Fitting a helical minibinder to the loops of a pentapeptide repeat protein

A binding site made of loops poses two chemical problems at once. Its hydrophobic side chains need a partner of complementary shape, while the backbone groups and charged residues between them give up water only at a cost, which new polar interactions have to repay. The target here, a pentapeptide repeat-containing protein from Brevibacillus, presents such a site, with leucine, valine and phenylalanine lying among glycines, acidic residues, a serine and an arginine.

The target sequence, which may be one domain of the protein, is: MDELHRVPGLLGVQFAYADLEGADFRHSRLYHANFHGANMRNAVFFEKDRERFALSVAQRQQIEWKTE

The starting design is a minibinder of 93 residues: SIKEEAIKELKKRKNNIFVKLANVISEIFEKVPSLSEDQEKFYNKMAGEIKNIDLEKFKKYFPKLYDEVKKIYEKAKKKIDIIEKIIKILESQ

The two are predicted to dock like this:
């Protein structure tokens, strides 16, 4: 059971209340990042990742979604 | 104004450096098969303050990753620190 430690892909980078305007998250795998209260205006994500990041409805409306 | 647009562009650059730093560190750790309890505690603290990685403790817990992470972190931190200083100067005018 001790060999079942937390998988490192669970990195919880804190972006809470950050100004992330224009930030590029394409090719990002930060699926556990905390975006609570962050300004996501014109931040860039791939459409395929729409449900992979923990984003509010309002934040998804701020984001510039790109196809590959 | 020219000043306001410069601040906006600098903030965008800073944000992208920060996101890239977080992405690269996350990718490096995806290849680590497991973490001990002490490694996990350090990893979670580092992720919460990724702009301020304690490199001496990092070397203690992840000696095999130290040289790679140090290089990446110091390059990103230097750029972020410079950008933040410029923004502060512009905002004070």
């Amino acid at each position: 059971m001790d060999e079942l430690h937390r998988v490192p892909g669970l990195l919880g980078v804190q972006f809470a209340y950050a100004d992330l305007e224009g930030a590029d998250f394409r090719h990002s795998r930060l699926y556990h990042a905390n975006f609570h209260g962050a300004n996501m205006r014109n931040a860039v994500f791939f459409e395929k990742d729409r449900e992979r990041f923990a984003l509010s409805v309002a934040q998804r409306q701020q984001i510039e979604w790109k196809t590959e | 104004s020219i000043k306001e647009e410069a601040i906006k562009e600098l903030k965008k650059r800073k944000n992208n450096i920060f996101v890239k730093l977080a992405n690269v560190i996350s990718e490096i750790f995806e290849k680590v098969p497991s973490l001990s309890e002490d490694q996990e505690k350090f990893y979670n603290k580092m992720a919460g303050e990724i702009k301020n990685i304690d490199l001496e403790k990092f070397k203690k817990y992840f000696p095999k990753l130290y040289d790679e992470v140090k290089k990446i972190y110091e390059k990103a931190k230097k750029k972020i620190d410079i950008i933040e200083k410029i923004i502060k100067i512009l905002e004070s005018q």

All structures and binding effects described here are computed estimates, and only experiment could confirm them.

In the starting model, the binder's first helix lies across the target's Phe15 and the stretch from Asp19 to Leu30. The binder's following loop and second helix meet the target nearer its N terminus, between His5 and Leu11. Each step makes one edit to the reference, meaning the best design so far, and is judged against it.

The first step, Glu37Pro, is predicted to be tolerated, with no appreciable change in binding. Position 37 lies at the beginning of the binder's second helix, and neither residue makes a lasting contact with the target. Proline often fits the first turn of a helix, which may be why it does no harm. The starting design remains the reference.

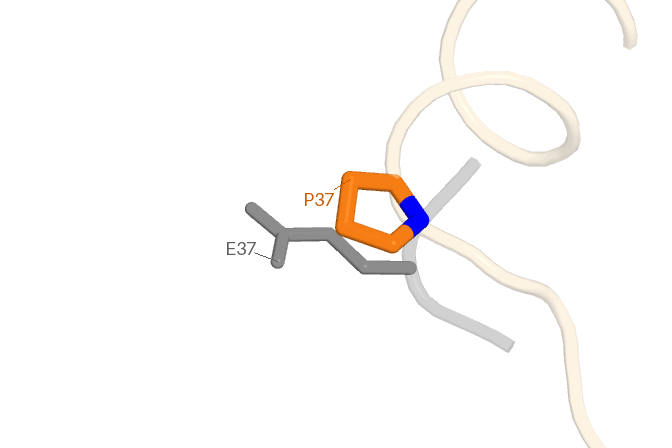
Glu37Pro, with the old side chain gray and the new one orange; target residues are blue in the close-ups, but none is near enough to appear here. Only one of the repeated predictions is pictured each time, with dashes for its possible hydrogen bonds; the text counts only contacts that most of the models share.

Ser36Asp is expected to leave affinity about the same, and is not kept. Neither serine nor aspartate at this binder loop position engages the target steadily, so the added negative charge has no evident partner.

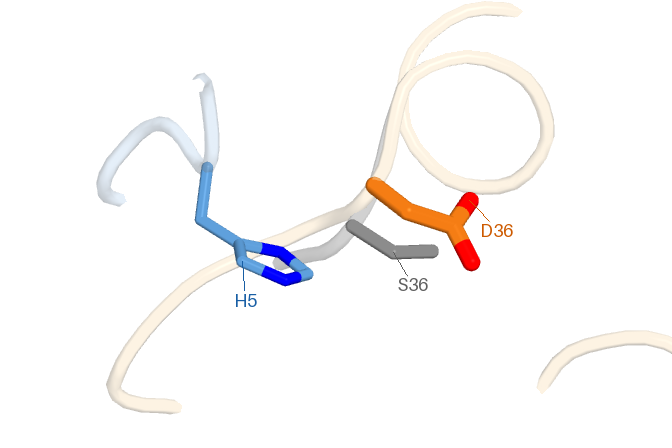
Ser36Asp, shown with the target's His5.

Next, Leu35Ile is predicted to be tolerated without improving on the reference. Leucine in the binder's loop rests against the target's Pro8, and isoleucine does the same. Either branched hydrocarbon seems able to cover the nonpolar proline ring.

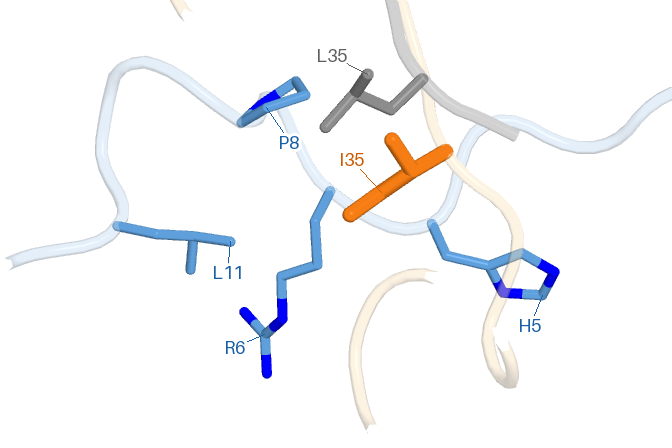
Leu35Ile, with the target's His5, Arg6, Pro8 and Leu11.

At the same position, Leu35Lys is predicted to weaken binding. The contact with the target's Pro8 disappears, lysine finds no stable substitute, and the binder adopts a different pose. A flexible, charged side chain probably favors water over this nonpolar patch, leaving the loop less well anchored. Leucine stays.

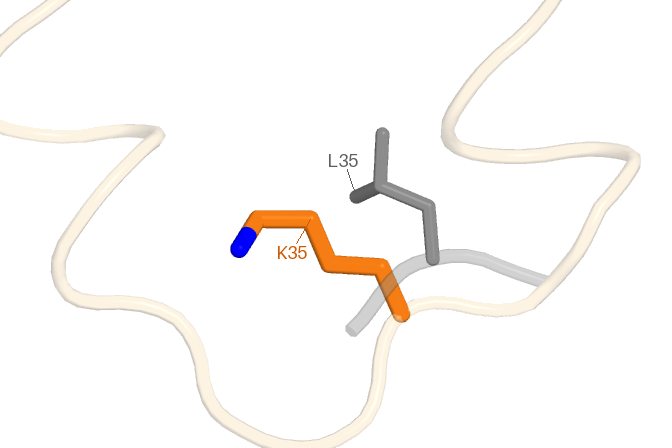
Leu35Lys, with the old binder laid onto the new pose and no target residue near enough to be drawn.

Phe18Leu, in the binder's first helix, is predicted to strengthen binding. Both side chains lie against the target's Phe15, but with leucine the binder shifts. Its Asn15 now reaches the target's Ala23, and its Leu35 and Glu40 reach the target's Leu10. In exchange, binder Glu40 gives up a salt bridge to target Arg6, and binder Ala47 leaves target Leu11. The smaller side chain plausibly lets the helix settle better while preserving the hydrophobic contact. This design becomes the reference.

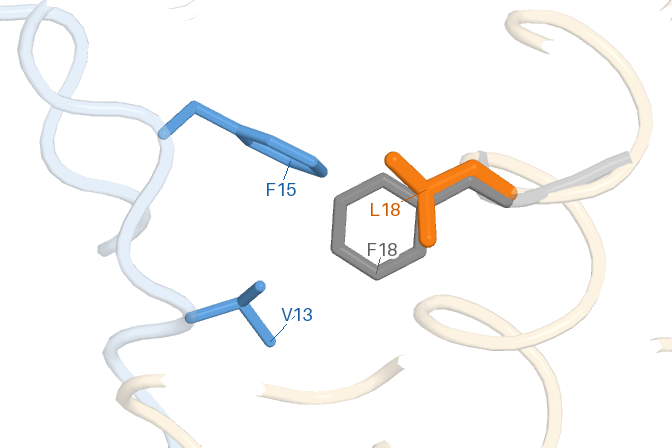
Phe18Leu, beside the target's Val13 and Phe15.

In the second helix, Tyr43His brings a predicted loss and is set aside. Tyrosine leans on the target's Leu10, whereas histidine touches both Leu10 and Leu11. Elsewhere, however, binder Glu40 parts from target Leu10 and binder Ile50 from target Val13. The smaller, more polar ring may be a poorer cover for these leucines, even though it reaches both.

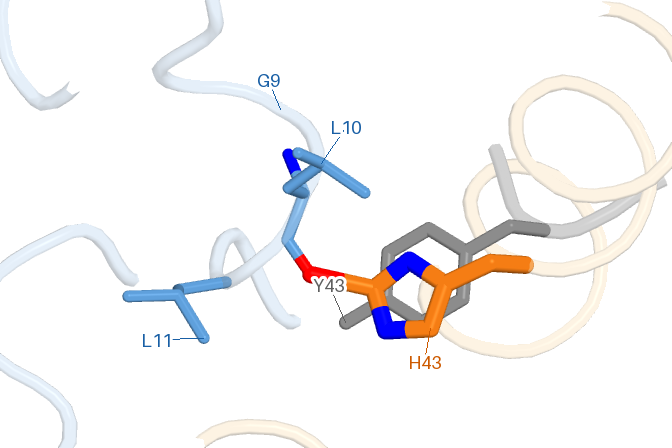
Tyr43His, with the target's Gly9, Leu10 and Leu11.

Lys8Ala is predicted to be neutral, so the reference stands. This first-helix lysine forms a salt bridge with the target's Glu21 in the starting design, but in the reference it only grazes the target's Glu21 and Asn42. Alanine holds on to neither, and so marginal a contact appears to be worth little.

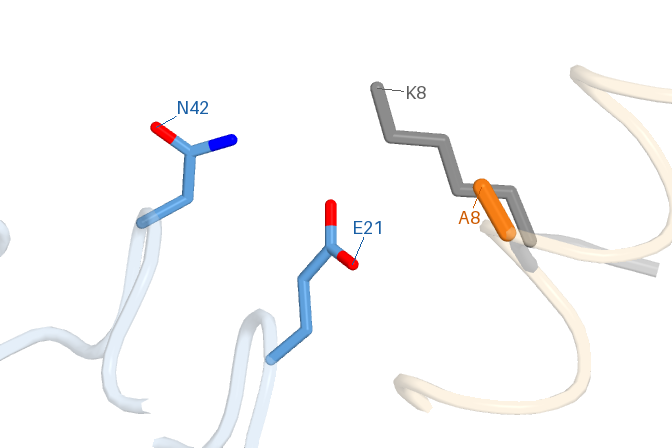
Lys8Ala, with the target's Glu21 and Asn42.

Back in the loop, Leu35Met is expected to reduce affinity. Leucine now sits against the target's Leu10, whereas methionine has no settled contact, and binder Ile50 also loses target Val13. Considered alongside isoleucine and lysine, this suggests that the position needs a compact, branched shape as well as nonpolar character. Leucine is retained.

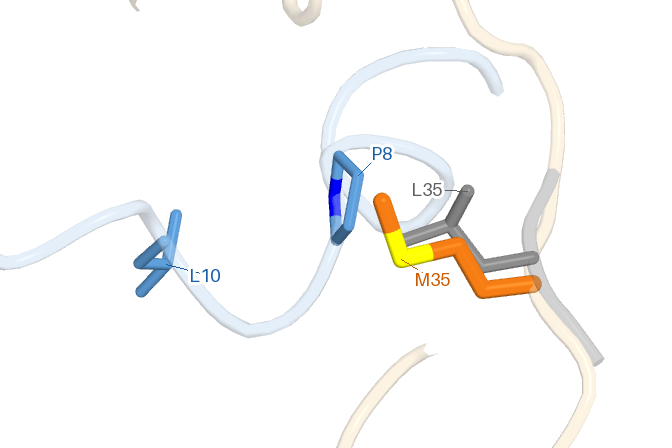
Leu35Met, near the target's Pro8 and Leu10.

Asn23Asp, in the first helix, is predicted to be advantageous. Both residues hydrogen bond to the target's Ser28 and to the backbone of its Arg29, and both fit against its Ser28 and Leu30. Binder Ile50 loses its contact with target Val13, so the contacts alone do not explain the gain. One possibility is that a carboxylate accepts stronger hydrogen bonds than an amide and benefits from the nearby arginine's positive charge. The edit joins Phe18Leu in the reference.

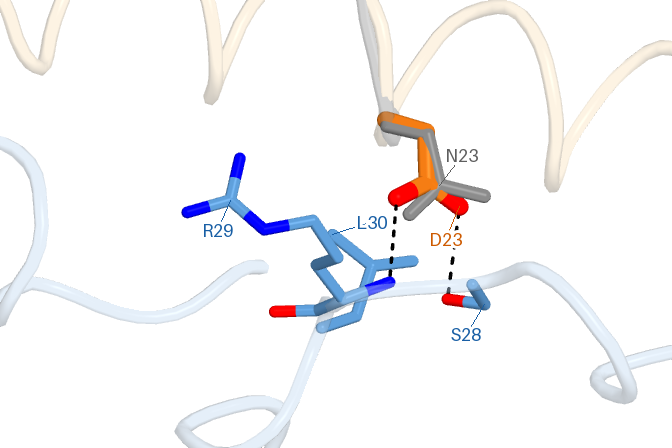
Asn23Asp, with the target's Ser28, Arg29 and Leu30.

For Asn16Ser, the prediction is essentially unchanged binding, and the edit is not adopted. Serine preserves the hydrogen bond from this first-helix position to the backbone of the target's Asp24. A small hydroxyl can apparently do the work of the amide.

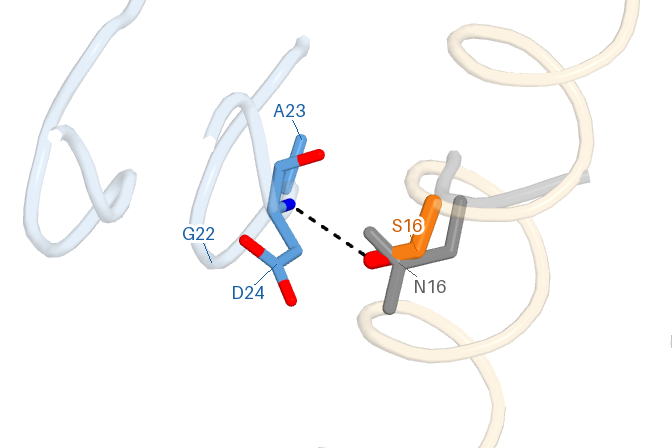
Asn16Ser, with the target's Gly22, Ala23 and Asp24.

Val19Phe is predicted to be severely damaging. Valine sits in the middle of the first helix's binding face, against the target's Phe25. With phenylalanine, the binder cannot be placed reliably on the target, so no new contacts can be described. The likeliest reading is that a large ring does not fit the space that valine fills, and the reference keeps valine.

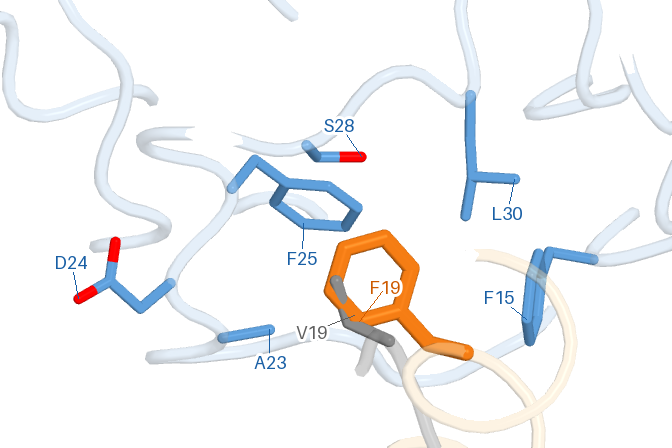
Val19Phe, with the target's Phe15, Ala23, Asp24, Phe25, Ser28 and Leu30.

Asp23Ser gives a large predicted loss and is discarded. Serine still touches the target's Ser28 and Leu30, but it now hydrogen bonds to the backbone of Ser28, and the bond to the target's Arg29 backbone is gone. A new hydrogen bond from binder Tyr43 to the backbone of target Leu11 does not compensate. Serine probably lacks the reach and charge that suit aspartate to this loop.

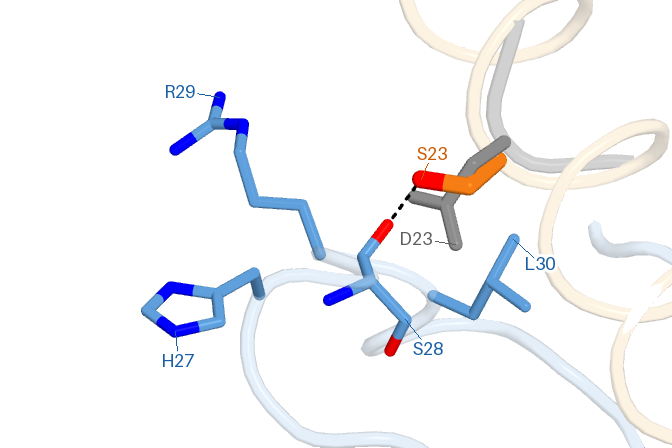
Asp23Ser, with the target's His27, Ser28, Arg29 and Leu30.

Earlier in the first helix, Asn15Tyr is predicted to diminish binding sharply. Asparagine hydrogen bonds to the backbone of the target's Asp19 and Glu21 while nestling against its Leu20 and Ala23. Tyrosine lies along the target's Ala18, Asp19 and Leu20 but makes neither bond. A compact amide can both donate to and accept from exposed backbone, and aromatic surface seems a poor replacement. Asparagine remains.

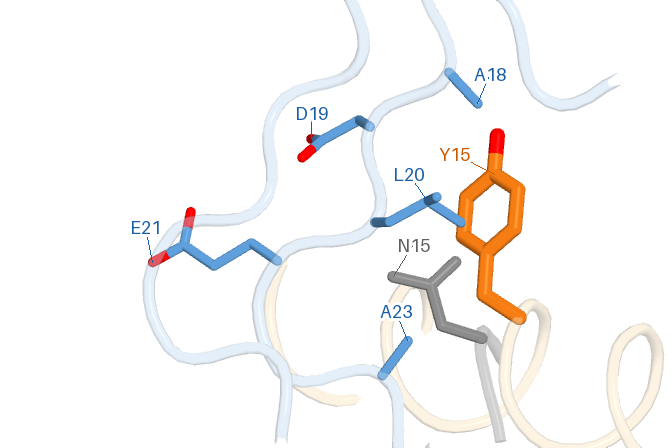
Asn15Tyr, with the target's Ala18, Asp19, Leu20, Glu21 and Ala23.

Asn16Thr is expected to enhance affinity. Threonine keeps the hydrogen bond to the backbone of the target's Asp24 and also presses against that residue, while binder Ile50 regains target Val13. Since serine offers the same hydroxyl without a predicted gain, the benefit plausibly comes from threonine's methyl group, which adds surface and may help orient the hydroxyl. The edit is carried into the reference with Phe18Leu/Asn23Asp.

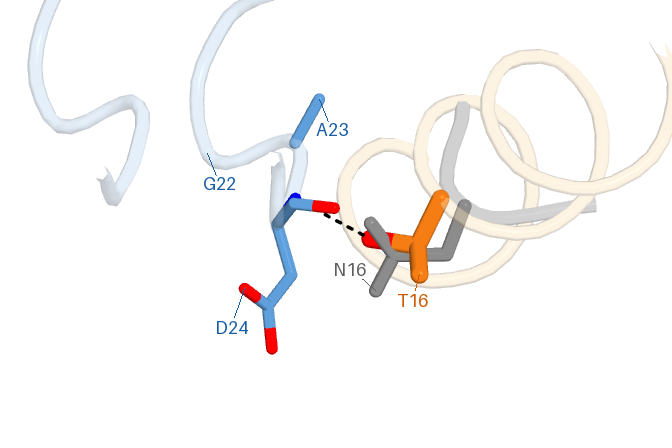
Asn16Thr, with the target's Gly22, Ala23 and Asp24.

In the second helix, Lys45Gln is predicted to be tolerated, with no gain to carry forward. Neither side chain has a persistent partner on the target, so the positive charge here seems to matter little to the interface.

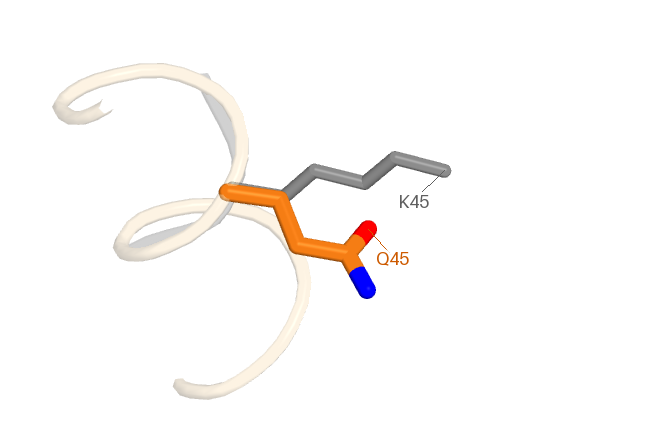
Lys45Gln, with no target residue close enough to be drawn.

Tyr43Phe is predicted to weaken binding. Without its hydroxyl, the ring trades the target's Leu10 for Leu11. Binder Glu40 recovers its salt bridge with target Arg6, but binder Ile50 loses target Val13. As histidine also falls short, both the size of the ring and its hydroxyl may help seat the second helix, although the reference shows no hydrogen bond from this tyrosine to the target. Tyrosine is kept.

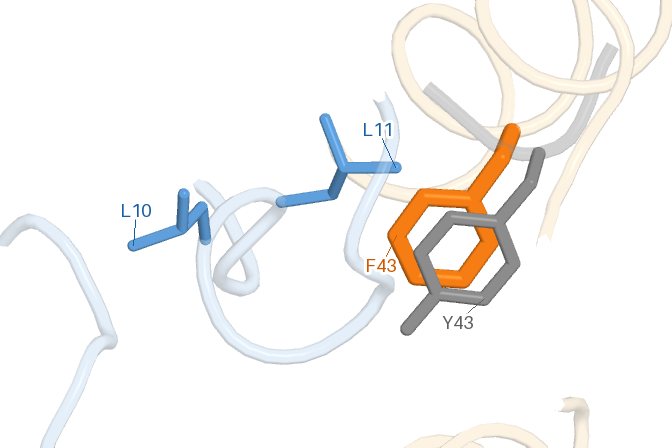
Tyr43Phe, beside the target's Leu10 and Leu11.

With Asp23His, affinity is expected to fall. Histidine hydrogen bonds to the backbone of the target's His27 and Arg29 and lies against its Ser28, Arg29 and Leu30. Binder Lys20 also gains hydrogen bonds to the target's Ser28 and Arg26 backbone. Aspartate's own bond to Ser28 is lost, however, along with its negative charge, and these may be worth more than the added contacts. The reference is unchanged.

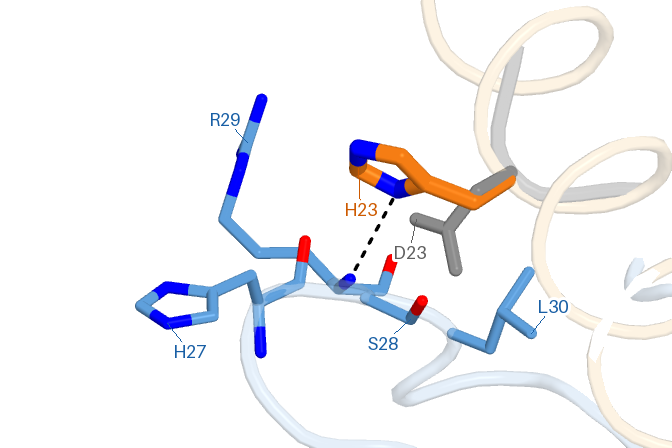
Asp23His, with the target's His27, Ser28, Arg29 and Leu30.

Asp23Ser, now made in the reference containing Thr16, is again predicted to be damaging, though less severely. Serine keeps the bond to the target's Arg29 backbone and still touches its Ser28 and Leu30, but no longer hydrogen bonds to Ser28. The pose shifts, bringing binder Glu27 against target Arg29 and binder Val32 and Leu35 against target Pro8, while binder Ala22 leaves target Leu30. Aspartate stays, and its advantage over asparagine, histidine and serine points to the carboxylate as the useful feature.

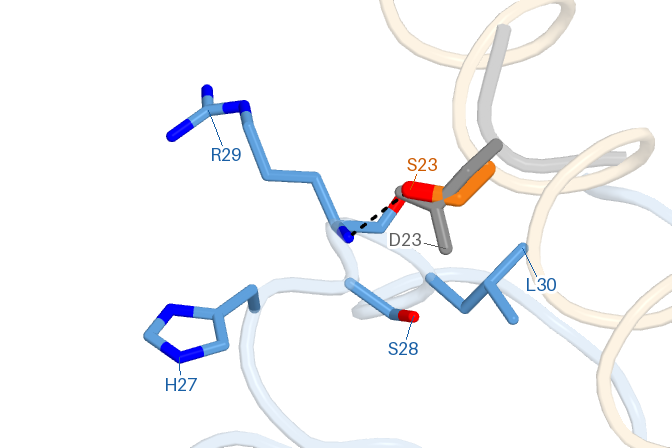
Asp23Ser, shown with His27, Ser28, Arg29 and Leu30 of the target.

Gly48Ser makes no appreciable difference to predicted binding and is not taken up. Glycine in the binder's second helix only brushes the target's Gln14, whereas serine makes fuller contact with it. Touching a flexible polar residue in this way presumably buries too little to matter.

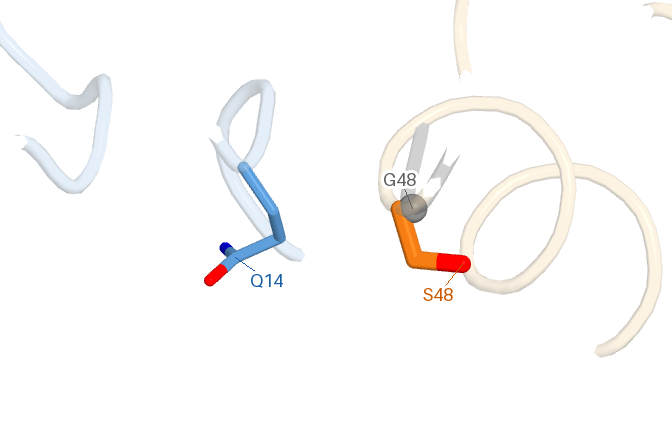
Gly48Ser, beside the target's Gln14.

The best design overall is Asn16Thr/Phe18Leu/Asn23Asp, which shows a large predicted gain over the starting design and has a confidently modelled interface. Its sequence is: SIKEEAIKELKKRKNTILVKLADVISEIFEKVPSLSEDQEKFYNKMAGEIKNIDLEKFKKYFPKLYDEVKKIYEKAKKKIDIIEKIIKILESQ

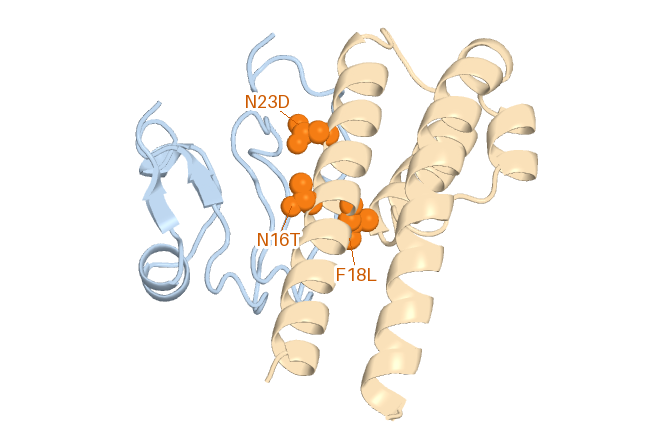
The whole final complex, with the target pale blue, the binder pale orange and the side chains changed by Asn16Thr/Phe18Leu/Asn23Asp as orange spheres.

For this target, the predictions favor a first helix with modestly sized hydrophobic side chains at the center of its binding face. Binder Leu18 meets target Phe15, binder Val19 meets target Phe25, and binder Ala22, which no step varies, lies against target Val13 and Leu30. Short polar residues flank this core. The preferred ones are asparagine at binder position 15 for the backbone of target Asp19 and Glu21, threonine at 16 for target Asp24, and aspartate at 23 for target Ser28 and the Arg29 backbone.

Beyond that helix, the predictions favor a branched aliphatic residue at binder position 35 and tyrosine at 43, together covering the target's Leu10. The final model also has a salt bridge from binder Glu30 to target Arg29 and hydrogen bonds from binder Asn44 to the backbone of target Gly9 and Leu11, although their contributions are untested. Binder positions 8, 36, 37, 45 and 48 appear indifferent to the edits made there. The changes that the predictions most disfavor are large aromatic rings at 15 and 19 and serine at 23. They also argue against phenylalanine at 18, asparagine or histidine at 23, long flexible side chains at 35, and histidine or phenylalanine in place of the tyrosine at 43.